The target is a bacterial helix-turn-helix transcriptional regulator, or possibly one domain of it. The site spans helices and adjoining loops, where aromatic side chains lie among charged ones, and the binder is a 119-residue nanobody.

Target sequence: MIRLVLNQYLDKKGITRYELSKRTGIRFQIVDNYYKNKVVRYDSDLLNRMCEALNCDITDLIEYQKDETP

Starting nanobody: QVKLQESGGGLVQPGESLTLSCAVSVRLSDIFLLGWYRQAPGKQREMVASIEIDGHTIYLDSVKGRFTVSRDNTKNTVKLQMNSLKPEDTAIYYCNAGAEYDGRFYDYWGQGTQVTVSS

Predicted complex (target, then binder):
């Protein structure tokens, strides 16, 4: 399953959604939707801007988690 | 314009408590981030505690367990409860608010209130 882990990353780094919004220029409601995993279609430009603002790799913000059961 | 008014600072002994309060001139539902910063003489301003619009809080590591930030939407206030105060907590404490309107970000600051913990 592909899922966003932005919430875990921001909490670990002590960075607020407001601060990320301000750094990226992305509206707060959009950042909050990514944070709360309410997004179905991921915008590559928004993810790129978040990675640049956080100085991180995309693998810090999104993951593919294989099922462990056959 | 958002106006912030701090109160509750003072001089205390180590181990004592203080409650800082910040009156906000607009409804808190329009403010995405509220918080407290502090600045000691010769030091950079640092974030102490923040509370986001949905109630999520973030604290400076050195104050975790001693300080509590809270918001009261009915009184348009944000508070910082400071327990077990230490001399290193001595600083000017500033209320801060972050808002977004039409895709633009606005940061507002109070004038500050002095907290002094005797050594």
């Amino acid at each position: 399953m592909i899922r966003l882990v932005l919430n875990q990353y921001l909490d670990k780094k002590g960075i607020t959604r407001y601060e990320l919004s301000k750094r990226t220029g992305i509206r707060f409601q959009i950042v909050d939707n990514y944070y709360k995993n309410k997004v179905v279609r991921y915008d590559s430009d928004l993810l790129n801007r978040m990675c640049e603002a956080l100085n991180c790799d995309i693998t810090d913000l999104i993951e593919y988690q294989k099922d462990e059961t056959p | 314009q958002v106006k912030l008014q701090e109160s509750g600072g003072g001089l205390v002994q180590p181990g004592e408590s203080l409650t800082l309060s910040c009156a906000v001139s607009v409804r808190l539902s329009d403010i995405f981030l509220l918080g407290w910063y502090r600045q000691a003489p010769g030091k950079q301003r640092e974030m102490v505690a923040s509370i986001e619009i949905d109630g999520h809080t973030i604290y400076l590591d050195s104050v975790k367990g001693r300080f509590t930030v809270s918001r009261d939407n009915t009184k348009n206030t944000v508070k910082l409860q400071m327990n077990s105060l230490k001399p290193e907590d001595t600083a000017i404490y500033y209320c801060n608010a972050g808002a977004e309107y039409d895709g633009r970000f606005y940061d507002y600051w109070g004038q500050g209130t002095q907290v002094t913990v005797s050594s």

All structures and binding changes described here are computed predictions, not laboratory observations. Residues are numbered sequentially along each chain, without an antibody numbering scheme.

At the start, all three of the nanobody's binding loops reach the target. CDR1 rests against the target's Thr16, Tyr18 and Phe28. CDR2 covers the stretch from Gly14 to Arg17 and extends to Asp11, Phe28 and Lys36, while CDR3 meets Tyr18, Lys22, Arg27 and their neighbors. Each mutant is made from the best design so far and compared with it.

What does Ala99Leu do in CDR3? It is predicted to improve binding. Alanine and leucine both hydrogen-bond to the target's Tyr18 through their backbone, and the larger side chain picks up no new contact. The binder's neighboring Glu100 even loses its salt bridge to target Arg27, so the contacts do not explain the gain. Leu99 is carried forward.

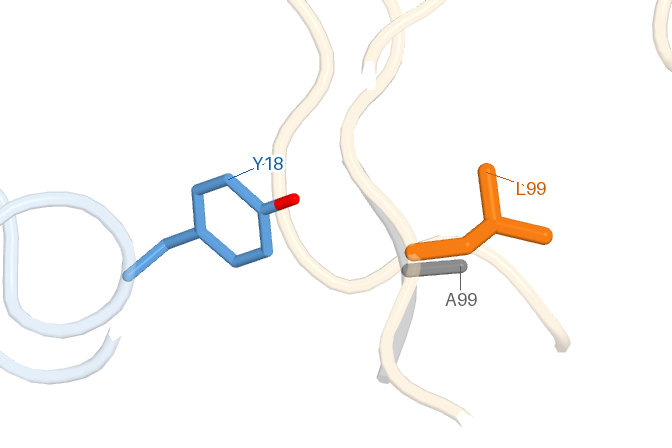
Ala99Leu beside the target's Tyr18, with the old side chain in gray, the new one in orange and the target residue in blue. Throughout, dashed lines are the polar contacts of just the one model drawn; a bond that most other predictions lack is treated as absent in the text.

How does Leu33Tyr fare in CDR1? This mutant is predicted to bind worse. Tyrosine lies against the target's Thr16 and Tyr18, just as leucine does, and the binder's Glu52 adds a hydrogen bond to the Tyr18 backbone. The ring may be an awkward fit, though the contacts show no clear cause. Leu33 stays.

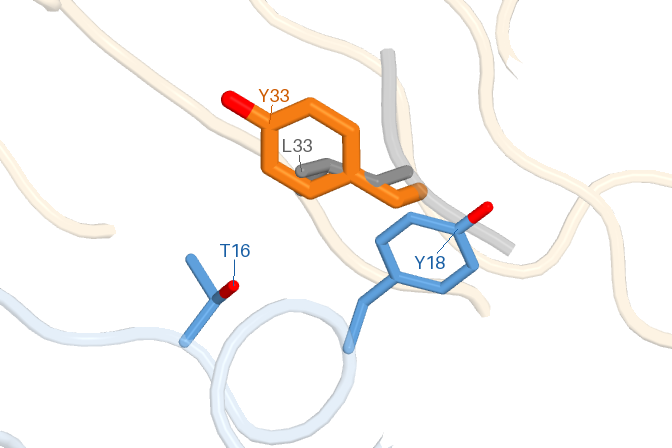
Leu33Tyr with the target's Thr16 and Tyr18.

What happens when Gly98His adds a side chain to CDR3? The predicted effect is strongly negative. Glycine only grazes the target's Tyr18, and with histidine in its place the nanobody can no longer be positioned reliably on the target. A plausible reading is that the space beside Tyr18 is too small for a ring.

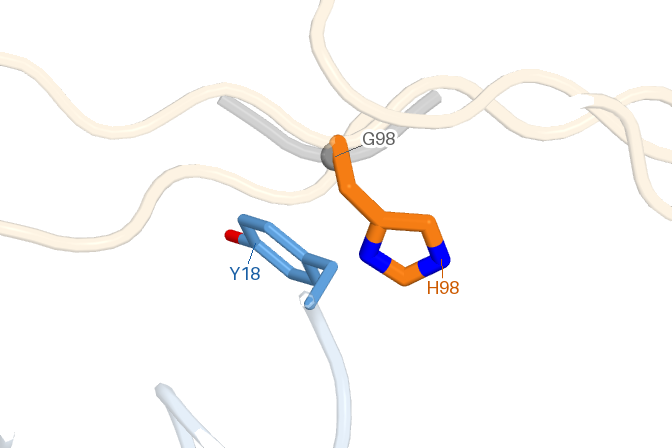
Gly98His next to the target's Tyr18.

And Gly98Leu, a nonpolar option at the same position? It too is predicted to impair binding severely. Glycine's faint contact with target Tyr18 gives way to a complex too uncertain to interpret. Histidine and leucine differ in chemistry but are both bulky, which points to size as the problem. The design keeps Gly98.

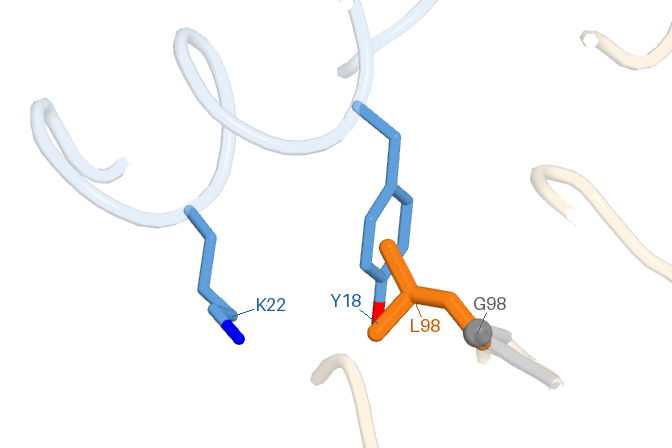
Gly98Leu, overlaid on the earlier design's pose, with the target's Tyr18 and Lys22.

What comes of Leu33Tyr + Glu52Thr + Gly98Ile + Leu99Tyr, spread over all three loops? The mutant is predicted to bind far worse and is set aside. Before the change, Leu33 touches the target's Thr16 and Tyr18, Glu52 forms a salt bridge with target Arg17, and Gly98 and Leu99 sit by Tyr18. Afterward, no dependable arrangement emerges. Bulk at position 98 and the missing charge at 52 are both suspects, but their effects cannot be separated here.

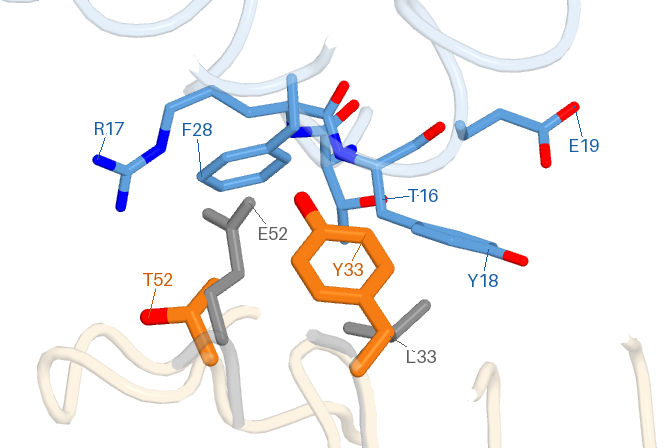
Glu52Thr and Leu33Tyr, overlaid on the earlier design's pose, near the target's Thr16, Arg17, Tyr18 and Phe28.

How about Leu33Ile + Asp54Glu + His56Val + Phe105Tyr? Together they are predicted to impair binding greatly, and none is kept. In the best design so far, Asp54 pairs with the target's Arg17 and Lys36, and His56 hydrogen-bonds to its Asp11 and Tyr35. The binder's Leu33 and Phe105 both lean on target Tyr18. The mutant's placement is too doubtful to say which contacts survive. Three of these substitutions look conservative, a reminder that mostly similar chemistry does not guarantee a similar fit.

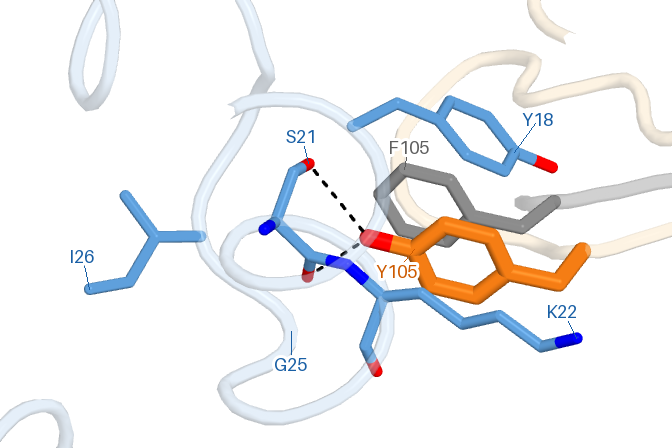
Phe105Tyr among the target's Tyr18, Ser21, Lys22, Gly25 and Ile26.

What does Glu52Asn do by itself in CDR2? Its predicted effect is large and negative. Glutamate nestles against the target's Thr16 and Arg17, holding the arginine by both a salt bridge and a hydrogen bond to its backbone. Asparagine is shorter and neutral, so it cannot form the salt bridge and may not reach the backbone. That remains an inference, since the mutant has no trustworthy binding geometry. Glu52 stays.

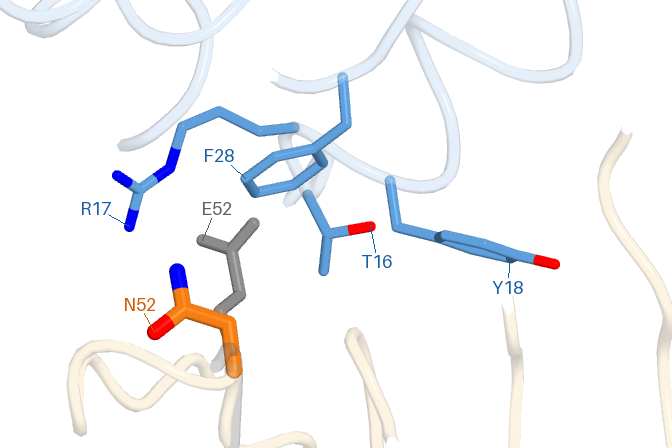
Glu52Asn, overlaid on the earlier design's pose, with the target's Thr16, Arg17, Tyr18 and Phe28.

What if Phe32Asn trades a CDR1 ring for a small amide? The nanobody is predicted to bind better. Asparagine keeps phenylalanine's contacts with the target's Tyr18 and Phe28. Elsewhere, the binder's Glu52 gains a hydrogen bond to the Tyr18 backbone, and its Asp102 gains a salt bridge with target Arg27. The smaller residue may let the loops settle more favorably. This becomes the best design so far, carrying Asn32 and Leu99.

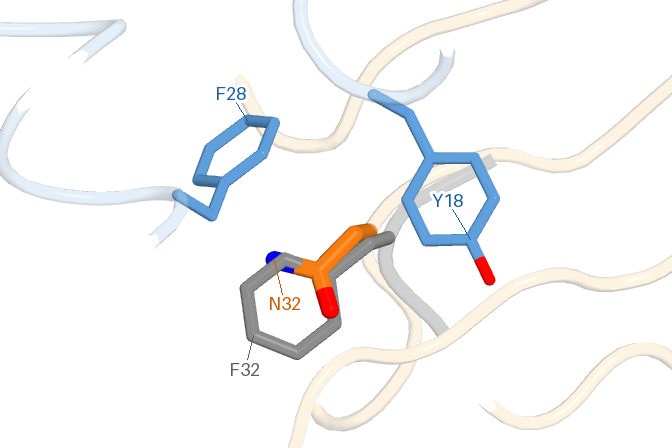
Phe32Asn beside the target's Tyr18 and Phe28.

Where does Asp54Glu + His56Trp + Gly98Phe + Gly103Asp lead? This mutant is predicted to bind much worse and is dropped. It alters the binder's salt-bridging Asp54 and hydrogen-bonding His56, along with glycines that brush the target's Tyr18 and Arg27. The new contacts cannot be read with confidence. Every substitution adds bulk, and a ring at position 98 fits the earlier suspicion of crowding, but no single change can be blamed.

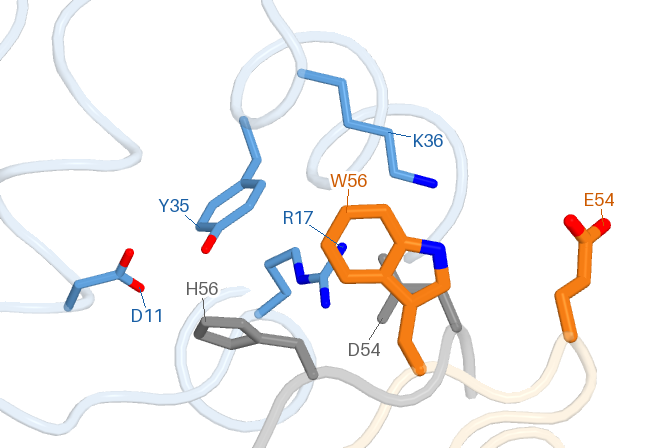
His56Trp and Asp54Glu with the target's Asp11, Arg17, Tyr35 and Lys36.

What is the effect of Leu33Thr + Ile53Tyr + Gly98Ser + Tyr101Phe? The combination is predicted to improve binding, and all four substitutions are carried forward. Tyr53 retains isoleucine's contact with the target's Phe28 and also reaches its Asp32, touching it and forming a hydrogen bond. A ring tipped with a hydroxyl suits such a mixed aromatic and acidic patch. Ser98 rests against target Tyr18, which glycine hardly reaches, while Thr33 lets go of Tyr18 and keeps Thr16. Position 101 makes no lasting contact with either side chain.

Other contacts shift too. The binder's Phe105 now touches target Gly25, and its Asp107 presses against Tyr18. Meanwhile, its Glu52 and Leu99 lose their hydrogen bonds to Tyr18, and Asp102 loses its salt bridge to Arg27. The predicted gain belongs to the set as a whole.

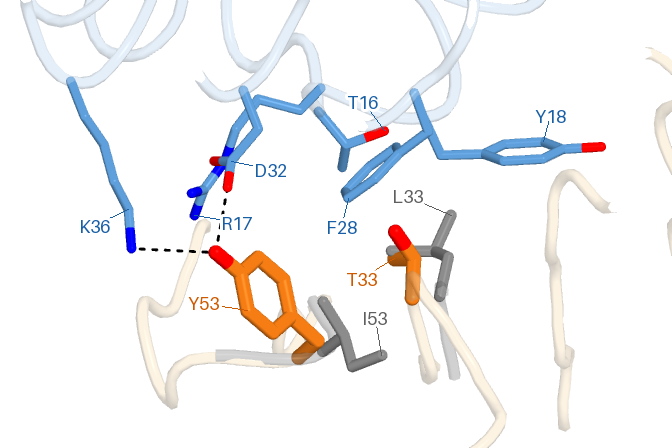
Ile53Tyr and Leu33Thr near the target's Thr16, Tyr18, Phe28 and Asp32.

How does the design respond to the charge reversal Glu52Arg? The predicted effect is sharply negative. Glutamate's partner is the target's Arg17, so the substitution would replace an attracting pair with two positive charges. Repulsion and the loss of the salt bridge are likely causes, although the mutant yields no reliable structure of the complex to check.

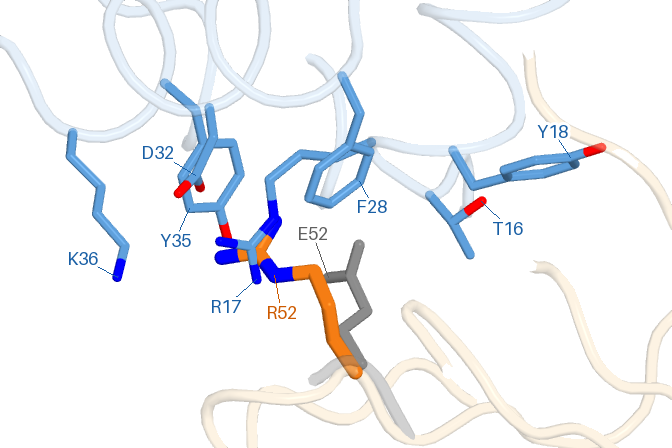
Glu52Arg, overlaid on the earlier design's pose, with target residues including Thr16, Arg17, Asp32 and Lys36.

What about an aromatic residue there, with Glu52Tyr? This is also predicted to impair binding heavily, and where the nanobody sits becomes unclear. Tyrosine can form hydrogen bonds but offers target Arg17 no negative charge. Asparagine, arginine and tyrosine all share that lack, which suggests that glutamate's charge, perhaps together with its reach, is what matters. Glu52 is retained.

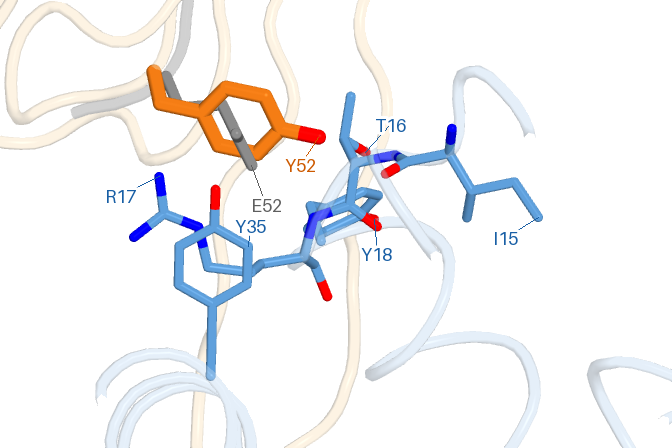
Glu52Tyr, overlaid on the earlier design's pose, with the target's Ile15, Thr16, Arg17, Tyr18 and Tyr35.

What follows from Ser29Ala + Tyr53Ile + Ser98Asp + Phe105Leu? The mutant is predicted to bind far worse and is not kept. Back as isoleucine, position 53 loses its steady hold on the target's Phe28 and Asp32. Leu105 still meets target Tyr18 and Lys22 but misses Ser21 and Gly25. Asp98 touches Tyr18 as serine does, yet the binder's Asn32 and Asp107 stop packing against that ring. Position 29 has no persistent contact either way. Thinner packing across the site probably contributes.

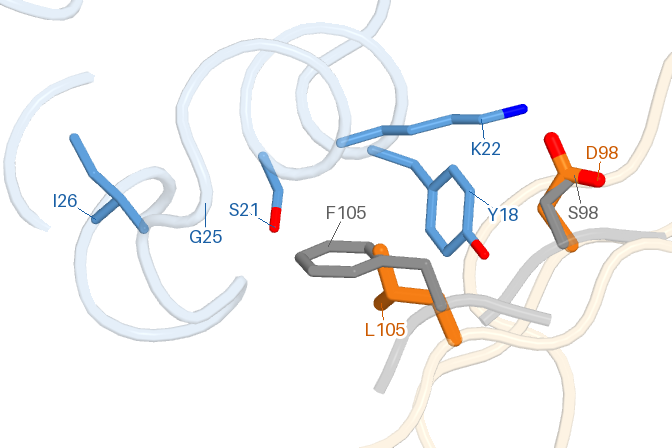
Phe105Leu and Ser98Asp with the target's Tyr18, Ser21, Lys22, Gly25 and Ile26.

How does His56Asn play out in CDR2? Predicted binding is essentially unchanged. Asparagine hydrogen-bonds to the target's Asp11 and Tyr35 just as histidine does. Both side chains can donate and accept hydrogen bonds, which may be why one can stand in for the other. With no clear gain, His56 stays.

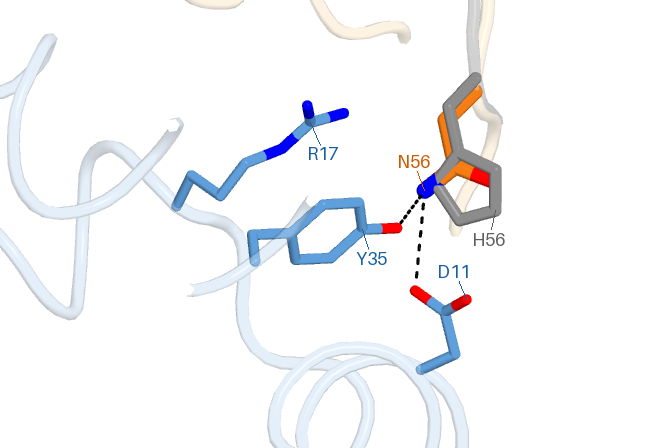
His56Asn with the target's Asp11, Arg17 and Tyr35.

What does Asn32Thr + Asp102Leu + Gly103Leu + Asp107Tyr bring? The predicted effect is strongly negative, so the set is discarded. Thr32 keeps asparagine's contacts, and Leu102, like aspartate, only skims target Arg27. Leu103 adds packing against the target's Gly25, Ile26 and Arg27, and the binder's Glu100 now touches Tyr18. However, Tyr107 gives up aspartate's salt bridge to target Lys22 and hydrogen bond to Tyr18, instead lying against both and hydrogen-bonding to Lys22. The binder's Thr33 and Phe105 also lose touch with Thr16 and Gly25, respectively. The new packing apparently fails to cover these losses, though no substitution is tested alone.

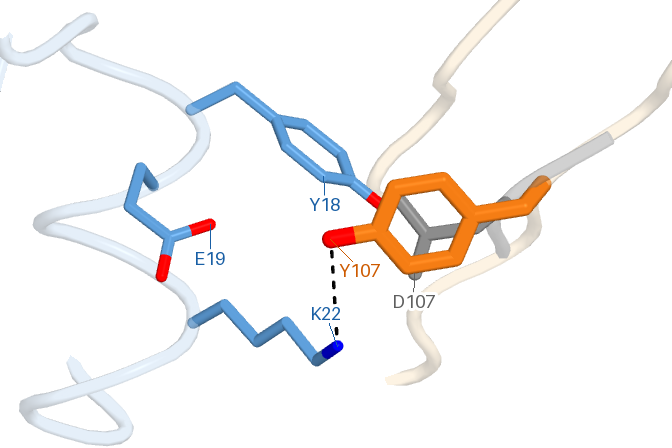
Asp107Tyr beside the target's Tyr18, Glu19 and Lys22.

What happens when Ile58Leu moves a side-chain branch in CDR2? The mutant is predicted to bind about as well as before. Both isomers rest on the target's Gly14 and Thr16, suggesting that this patch accepts either shape. Ile58 remains.

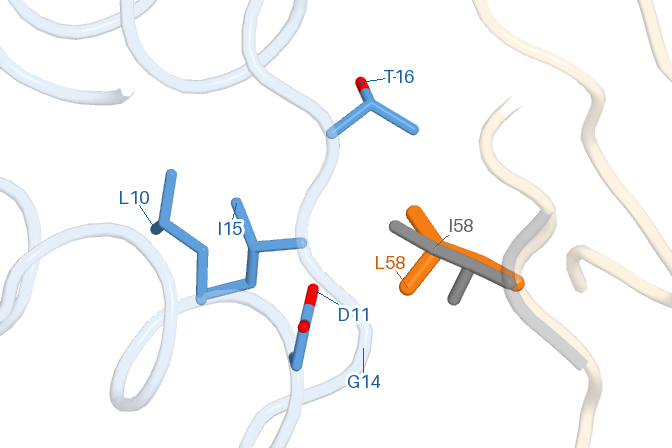
Ile58Leu near the target's Gly14, Ile15 and Thr16.

The best design overall carries Phe32Asn + Leu33Thr + Ile53Tyr + Gly98Ser + Ala99Leu + Tyr101Phe. It is predicted to bind far better than the starting nanobody, and its interface is modelled with confidence.

Final sequence: QVKLQESGGGLVQPGESLTLSCAVSVRLSDINTLGWYRQAPGKQREMVASIEYDGHTIYLDSVKGRFTVSRDNTKNTVKLQMNSLKPEDTAIYYCNASLEFDGRFYDYWGQGTQVTVSS

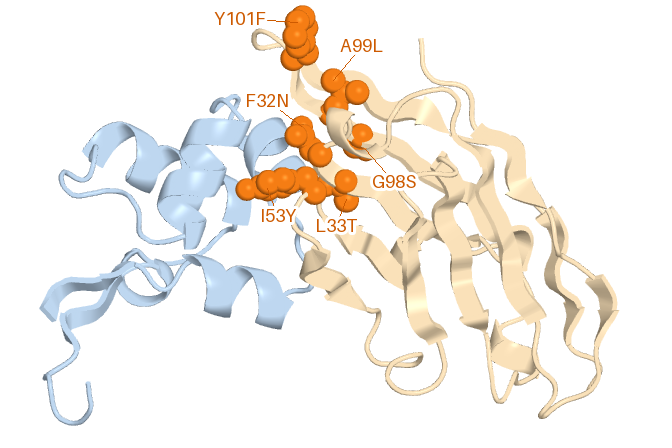
The whole final complex, with the target in pale blue, the binder in pale orange and the side chains that differ from the start as orange spheres.

Against this target, the predictions favor a binder that meets the site's positive charges with acidic side chains. The clearest case is Glu52 opposite target Arg17. Asp54 pairs with the target's Arg17 and Lys36, Glu100 with its Arg27 and Asp107 with its Lys22, though none of those three is tested alone. Nearby, binder position 56 accepts histidine or asparagine for hydrogen bonding, and 58 accepts isoleucine or leucine for packing.

Around the target's Tyr18 and Phe28, the favored binder mixes small polar residues (Asn32, Thr33 and Ser98) with aromatic ones (Tyr53 and Phe105). Of these, only Asn32 is supported by a single substitution. Leucine at 99 is also preferred to alanine, for no evident reason. The predictions argue against removing the acid at 52, putting a bulky residue at 98 or using tyrosine at 33. More tentatively, they disfavor giving up the rings at 53 and 105, or trading the salt bridge at 107 for extra packing.